# Design review: a minibinder against a Lachnospiraceae exonuclease domain-containing protein

The target is an exonuclease domain-containing protein from Lachnospiraceae, possibly a single domain of it. The binder is a 65-residue minibinder.

Target sequence: MIGLFIIWGMKKLHYGLLDIEMTCDGKQENGKFIDDGRMKRSQREIISVGFVVCDDKYNIKNRYYSFVKPVHNTTITTYCEKLTGITQADVNCGKKCNNAFRDINEMCKRYSIDYIFTFGNADNLGIMYSAKWNRKEKEKVDNLYIIAKKIIDVRPTILKAINCKNYRKSPGLFKIAERLNVKIKGEQHNALNDAVLLYGVCRELNIQMSI

Starting binder sequence: MRIEYKLYEENGARVLEIILIGEGREPEYYFFIFSSDDFDDDFSDDFIRDIVEVYRLFLEWFLRQ

Predicted structure:
């Protein structure tokens, strides 16, 4: 009797929140970073990953951050370093991509995470490109795909919650966080800080996955 | 096993929808939605081909599990 009632009232969800940084290149003018197309999106690879675990009350339970070694375009450009703060030395000592994602998958197993939130689908696509390049170098990629399968883009839900009607001119995550008075410490392009920023926005808006 | 895509406009943005259709006890559909304001405008043919290619690799992996 007691066990049946406990099951009905005690089911608890945990969420993951994920952000990645990728290799990139472009032009800098007057302190602004301009993507001028010199590096195609399909040539970009993950160089860091940030991950936050929380319960459905949005209490943080764990955090993860790792640098990741690219395998296709292995040079960190000056543009990329200035934009992300990630140096050549950081990625040279980074984990293989599948090993970083294995660590995240182990956290997903520990907390029974079925849903990983991202802001936009660019993170999912970046995982797919990194998987392609790692496969070409005969590296394992199973953990990349396992994590990508759990990803839910919450950007549309967030935009609806803030009553944004025009997605073409919608604010980015940082501006949304400012509007909601969600503070972030650290650099804007640090993948863990950006995952924590997404956590804060989702907490303020009480983003929930329905059954 | 196949991949389809749709390109349309919604809420002021161009949307590329990738639909992965696999086999199982019941057909499963997986939808990946890309908004043009997450990516520089124009979903060019080359960009779409690159996306379809990597999601085909993902679908092949998924179906072997």
């Amino acid at each position: 009797m007691i066990g049946l009632f406990i099951i009905w009232g005690m089911k608890k969800l945990h969420y993951g929140l994920l952000d990645i940084e990728m290799t990139c290149d472009g032009k800098q003018e007057n302190g602004k970073f301009i993507d001028d197309g010199r590096m195609k999106r399909s040539q970009r690879e993950i160089i860091s990953v940030g991950f936050v675990v929380c319960d459905d009350k949005y209490n943080i339970k764990n955090r993860y951050y790792s640098f990741v070694k690219p395998v296709h375009n292995t040079t960190i450009t000056t543009y990329c370093e200035k934009l992300t703060g990630i140096t050549q030395a950081d990625v040279n000592c980074g984990k293989k991509c599948n090993n970083a994602f294995r660590d995240i998958n182990e956290m997903c197993k520990r907390y029974s995470i079925d849903y990983i939130f991202t802001f936009g689908n660019a993170d999912n696509l970046g995982i797919m490109y990194s998987a392609k390049w790692n496969r070409k170098e005969k590296e394992k990629v199973d953990n990349l795909y396992i994590i990508a399968k759990k990803i839910i883009d919450v950007r549309p839900t967030i935009l609806k919650a803030i009553n944004c009607k025009n997605y073409r001119k919608s604010p980015g995550l940082f501006k949304i966080a400012e509007r909601l008075n969600v503070k972030i410490k650290g650099e804007q392009h640090n993948a863990l800080n950006d995952a924590v920023l997404l956590y804060g926005v989702c907490r303020e808006l009480n983003i929930q996955m329905s059954i | 096993m196949r991949i389809e895509y749709k390109l349309y406009e919604e809420n002021g943005a161009r949307v590329l929808e990738i639909i992965l259709i696999g086999e199982g006890r019941e057909p499963e559909y997986y939808f990946f939605i890309f908004s043009s304001d997450d990516f520089d405008d124009d979903f060019s043919d080359d960009f779409i081909r690159d996306i379809v290619e990597v999601y085909r690799l993902f679908l092949e992996w998924f179906l072997r599990q």

The site is largely helical. The target offers nonpolar surface at L125, M128, Y129, Y145 and I146, alongside polar N121 and N124 and basic R41, K132, R135, K149 and R155. A target loop adds Y167, R168 and S170.

All structures and outcomes here are computed predictions, with nothing measured in a lab. Each design modifies the baseline, the best binder so far, and is compared with it.

## D37E

With D37E, the predicted association with the target seems to hold. In this binder loop, glutamate keeps the salt bridge to target R155 and adds a hydrogen bond to the backbone of target R168. The extra reach brings no evident gain, so D37 stays.

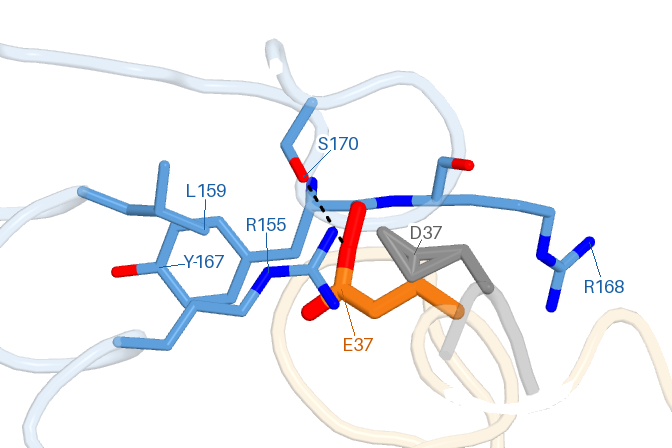
D37E near target R155, Y167, R168 and S170, with the old side chain gray, the new one orange and target residues blue. These views use one predicted model apiece and draw its polar contacts as dashes; the description keeps to bonds found in a majority of the models.

## D37N

D37N is predicted to make the binder bind no differently. Neutral asparagine gives up the salt bridge to target R155 and hydrogen bonds to the target backbone at Y167 and R168. The charge appears dispensable, but the baseline is unchanged.

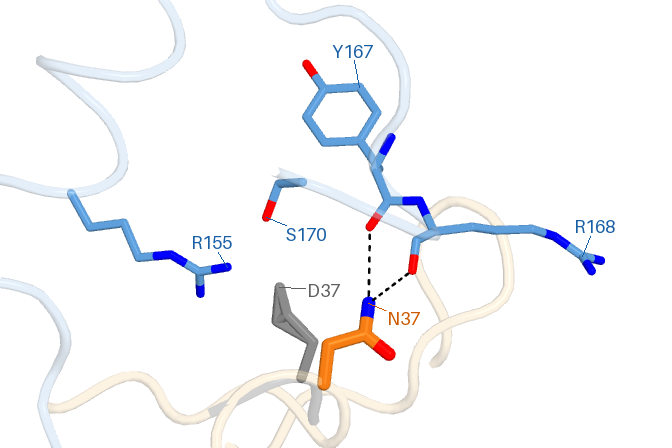
D37N with target R155, Y167, R168 and S170.

## N11T

When you put N11T into the binder, modelled affinity holds. Loop residue N11 rests against target Y167, and their backbones share a hydrogen bond, whereas threonine only grazes that loop. The contact seems to matter little, and N11 stays.

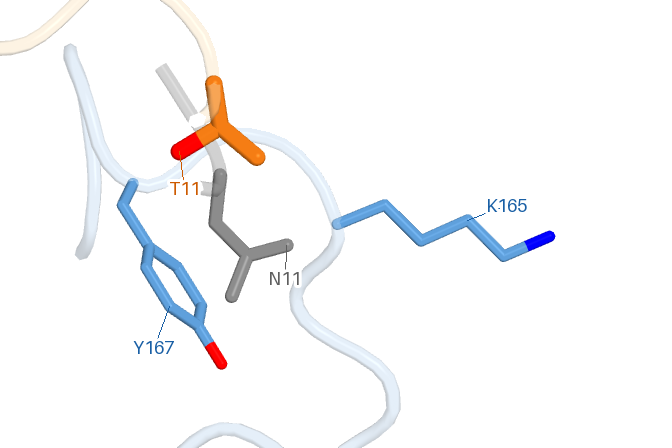
N11T with target K165 and Y167.

## A13S

For the A13S design, we'd expect binding on par with the baseline's. On the binder's second strand, serine trades packing against target Y167 and R168 for a hydrogen bond to the latter's backbone. The trade looks even and is not adopted.

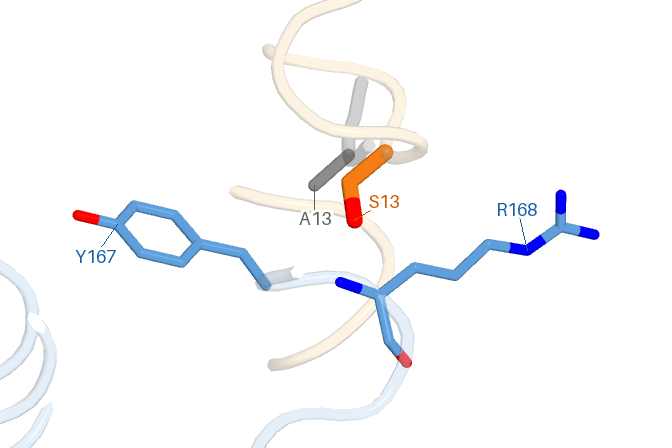
A13S with target Y167 and R168.

## A13E

In silico, the A13E design's affinity matches the baseline's. Glutamate preserves alanine's packing and adds a salt bridge to target R155. The cost of drawing charged groups out of water may offset that pairing, and A13 remains.

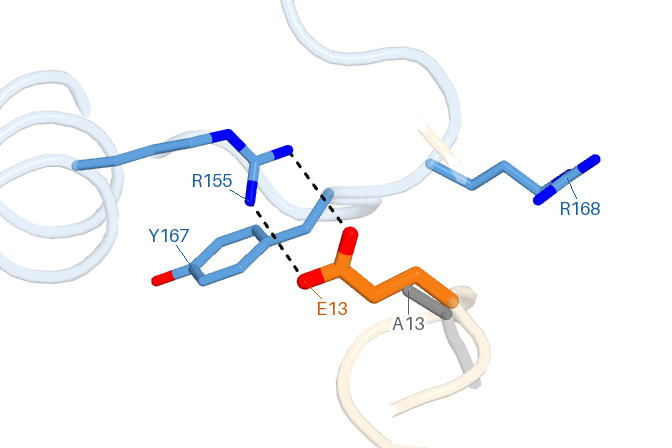
A13E with target R155, Y167 and R168.

## F39E

With F39E, the computed association appears unchanged. This binder loop position loses its packing against target R41, A122 and L125, while binder F32 picks up target N121 and L125. That adjustment may compensate for the missing ring. The replacement is not kept.

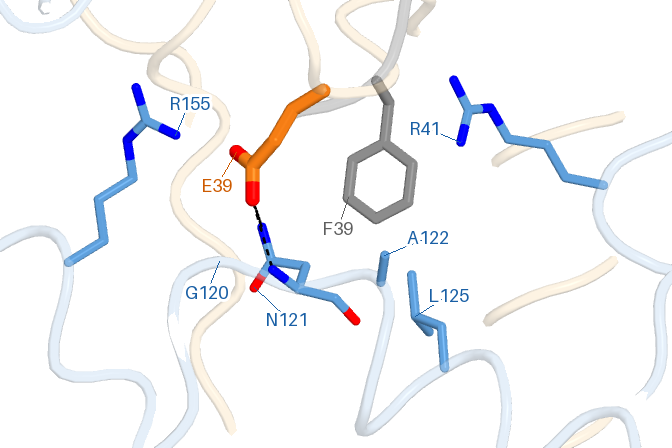
F39E with target R41, N121, A122, L125 and R155.

## D37E and L57H

Together, D37E and L57H leave predicted binding about the same. E37 again pairs with target R155. On the binder helix, histidine keeps contact with target R135 but drops leucine's packing on target K132, which also loses its salt bridge to binder E53. Neither replacement goes forward.

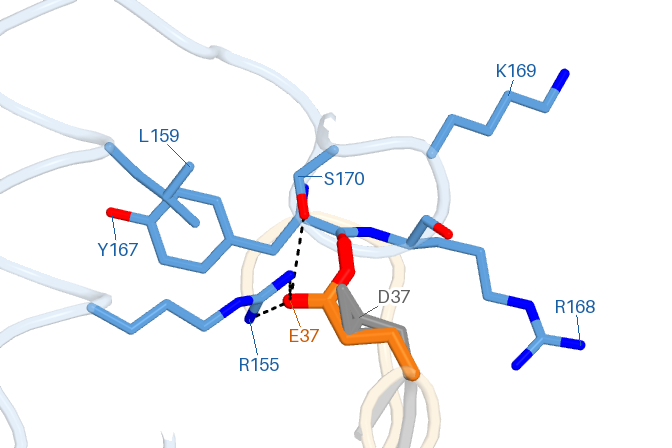
D37E with target R155, Y167, R168 and S170.

## F58W

When you put F58W into the binder, predicted affinity rises. Both rings at this helix position lie against target M128, Y145 and K149, but tryptophan also hydrogen bonds to the backbone of target Y145. Its broader ring and NH donor plausibly explain the gain, even though binder W61 loses a hydrogen bond to target D142. This design becomes the baseline.

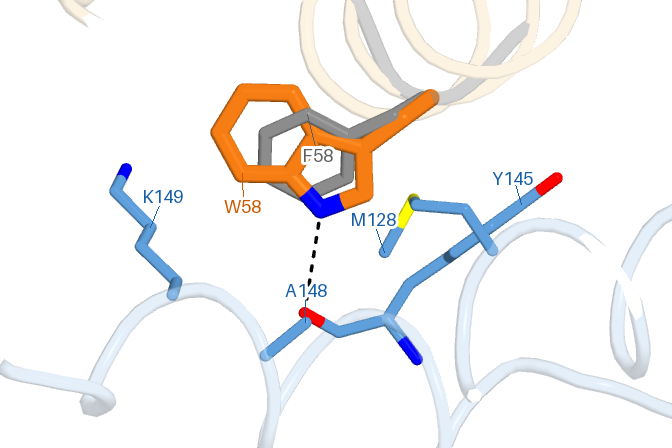
F58W with target M128, Y145, A148 and K149.

## S35T and D41E

For the design with S35T and D41E, we'd expect binding level with the new baseline's. On the binder's third strand, threonine turns a glancing contact with target R155 into a hydrogen bond. Binder loop position 41 has no stable target contact either way. Neither replacement is retained.

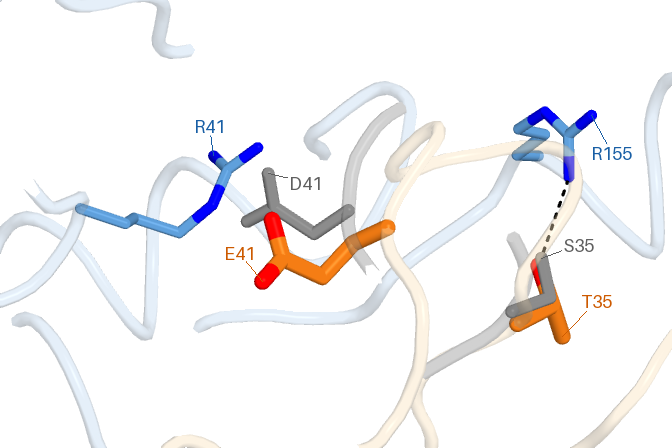
S35T and D41E with target R41 and R155.

## G12D and G22A

In silico, the design with G12D and G22A declines in affinity. Binder loop residue D12 meets target N166, while position 22 on the second strand stays off the interface. Binder N11 loses packing on target Y167, as does binder F34 on target N121 and L125. Glycine permits backbone shapes that other residues resist, so either replacement could strain the binder. Both are dropped.

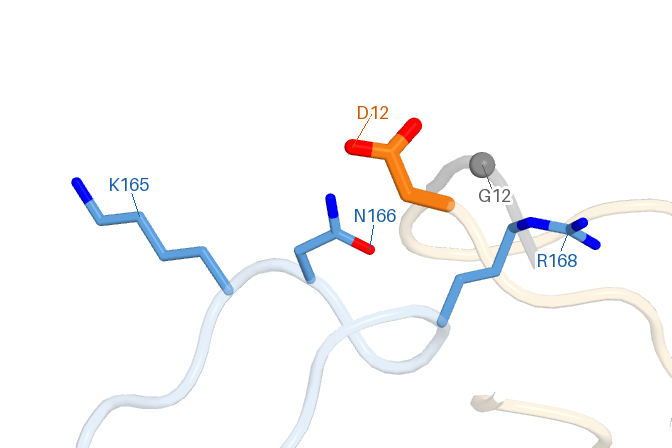
G12D with target K165, N166 and R168.

## D40T

With D40T, the modelled association seems to deteriorate. Both residues only brush target R41 from a binder loop, so direct contacts do not explain the result. Removing a negative charge near a basic surface may contribute, as may lost packing between binder F34 and target L125. D40 stays.

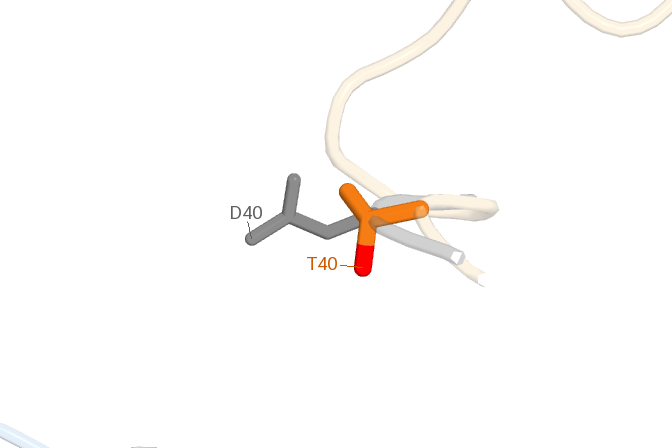
D40T, with no target residue near enough to be drawn.

## D41E

D41E alone is predicted to make no real difference to binding. The longer binder side chain just reaches target R41, probably too loosely to help, and the baseline stands.

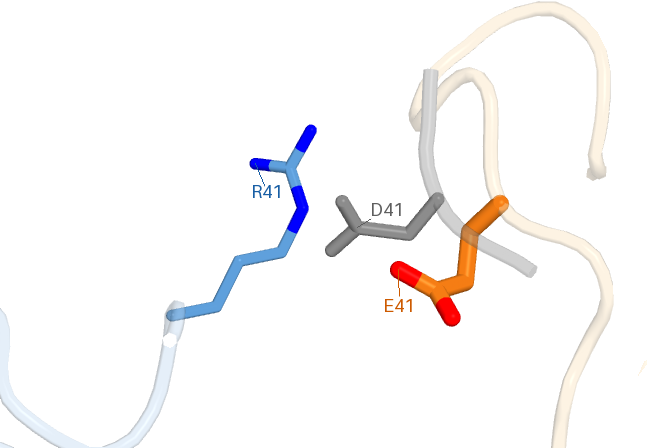
D41E with target R41.

## F39L

When you put F39L into the binder, computed affinity rises. Leucine keeps the packing on target A122, gives up that on target R41 and L125, and hydrogen bonds through its backbone to target R41. Neighboring binder D38 gains contact with target G120 and a hydrogen bond to the backbone of target N121.

Since glutamate brought no gain here, a smaller but still nonpolar side chain may be what lets the loop settle. F39L joins F58W in the baseline.

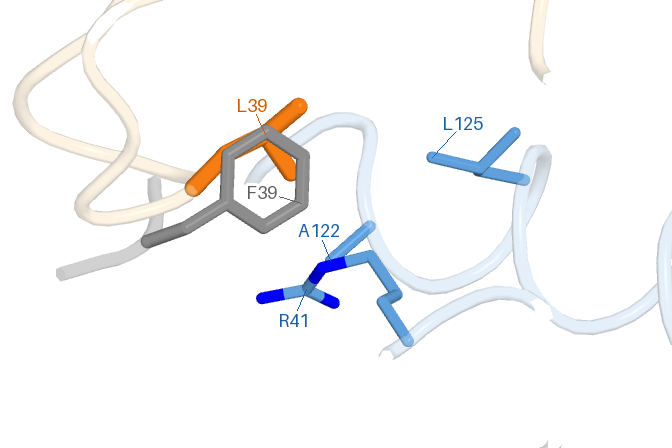
F39L with target R41, A122 and L125.

## D46E

For the D46E design, we'd expect binding comparable to the baseline's. This previously unengaged helix position forms a salt bridge with target K40, while binder D50 loses packing on target S42 and Y129. The effects may cancel, and D46 is kept.

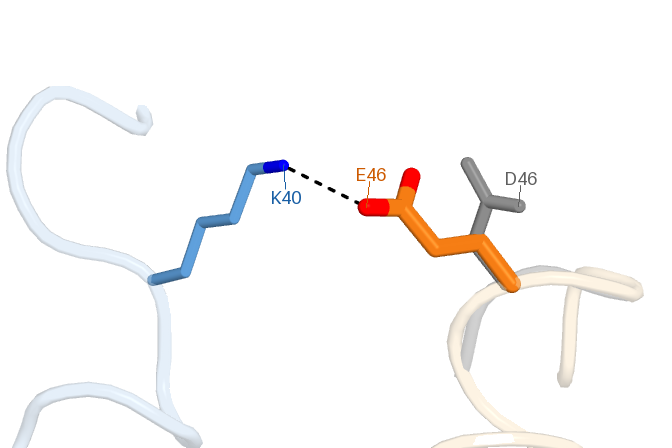
D46E with target K40.

## W58I

In silico, the W58I design's affinity falls far below the baseline's. Isoleucine still touches target M128 and Y145, but loses both the packing on target K149 and the hydrogen bond to the target backbone. A short, branched side chain apparently cannot span this patch as tryptophan does. W58 stays.

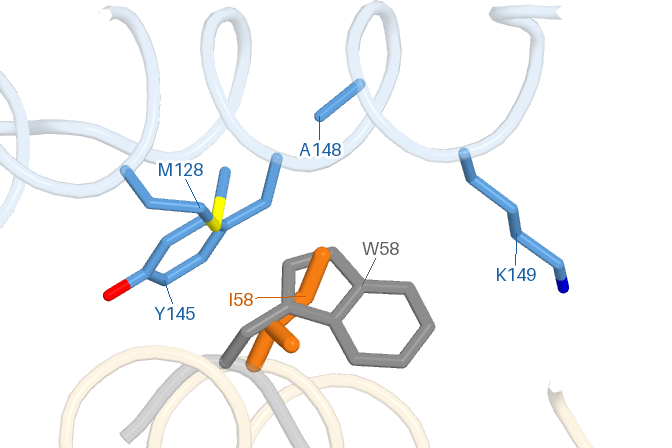
W58I with target M128, Y145, A148 and K149.

## S35T and F62R

With S35T and F62R, the predicted association seems to improve. T35, like serine, only skims target R155. Near the end of the binder helix, arginine gives up phenylalanine's packing on target Y145 and K149 and puts a positive charge beside that lysine.

These local contacts do not explain the gain. Shifts elsewhere might contribute, including a new hydrogen bond from the backbone of binder D38 to target R41. Neither replacement can be credited alone, and both enter the baseline.

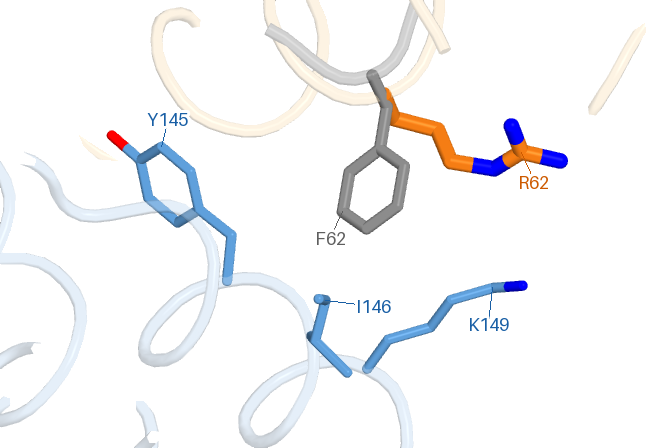
F62R with target Y145, I146 and K149.

## Y55F

Y55F is predicted to make the binder bind worse. On the binder helix, tyrosine hydrogen bonds to target N124 and the backbone of target L125, and lies against target L125 and M128. Phenylalanine keeps only the methionine contact, suggesting that the hydroxyl anchors the ring. Y55 is retained.

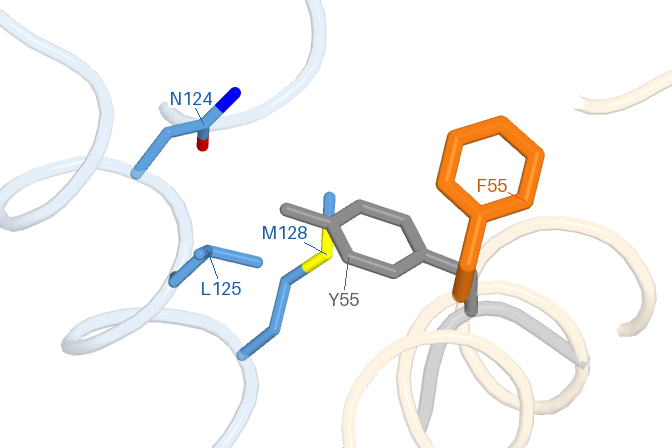
Y55F with target N124, L125 and M128.

## The design with S35T, F39L, F58W and F62R

The best design overall carries these replacements. It is predicted to bind far better than the starting binder, and its interface is modelled with confidence.

Final binder sequence: MRIEYKLYEENGARVLEIILIGEGREPEYYFFIFTSDDLDDDFSDDFIRDIVEVYRLWLEWRLRQ

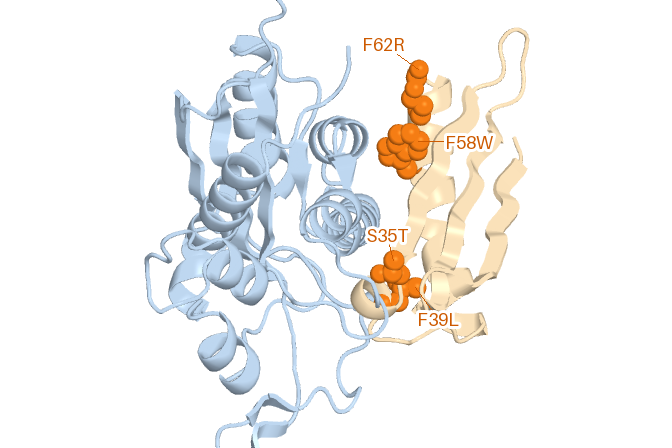
The final complex, with the target pale blue, the binder pale orange and side chains that differ from the start as orange spheres.

## What the target wants from a binder

The predictions favor helix aromatics that both pack and hydrogen bond: tyrosine at binder position 55, facing target N124, L125 and M128, and tryptophan at 58, facing target M128, Y145 and K149. Binder F47, I51, V54 and W61 extend this face, and strand residues F32 to F34 meet target N121 and N124, though none of these was varied.

In the binder loop, the predictions favor leucine at 39 and aspartate at 40, which forms a salt bridge with target R41 in the final model. Binder T35 and R62 are supported only as a pair. Binder positions 11, 13, 37, 41 and 46 tolerate the polar replacements tried, but added salt bridges from 13 or 46 bring no predicted gain, despite the basic site.

The models argue against isoleucine at binder position 58 most strongly. They also disfavor removing the hydroxyl at 55, placing threonine at 40, and combining G12D with G22A.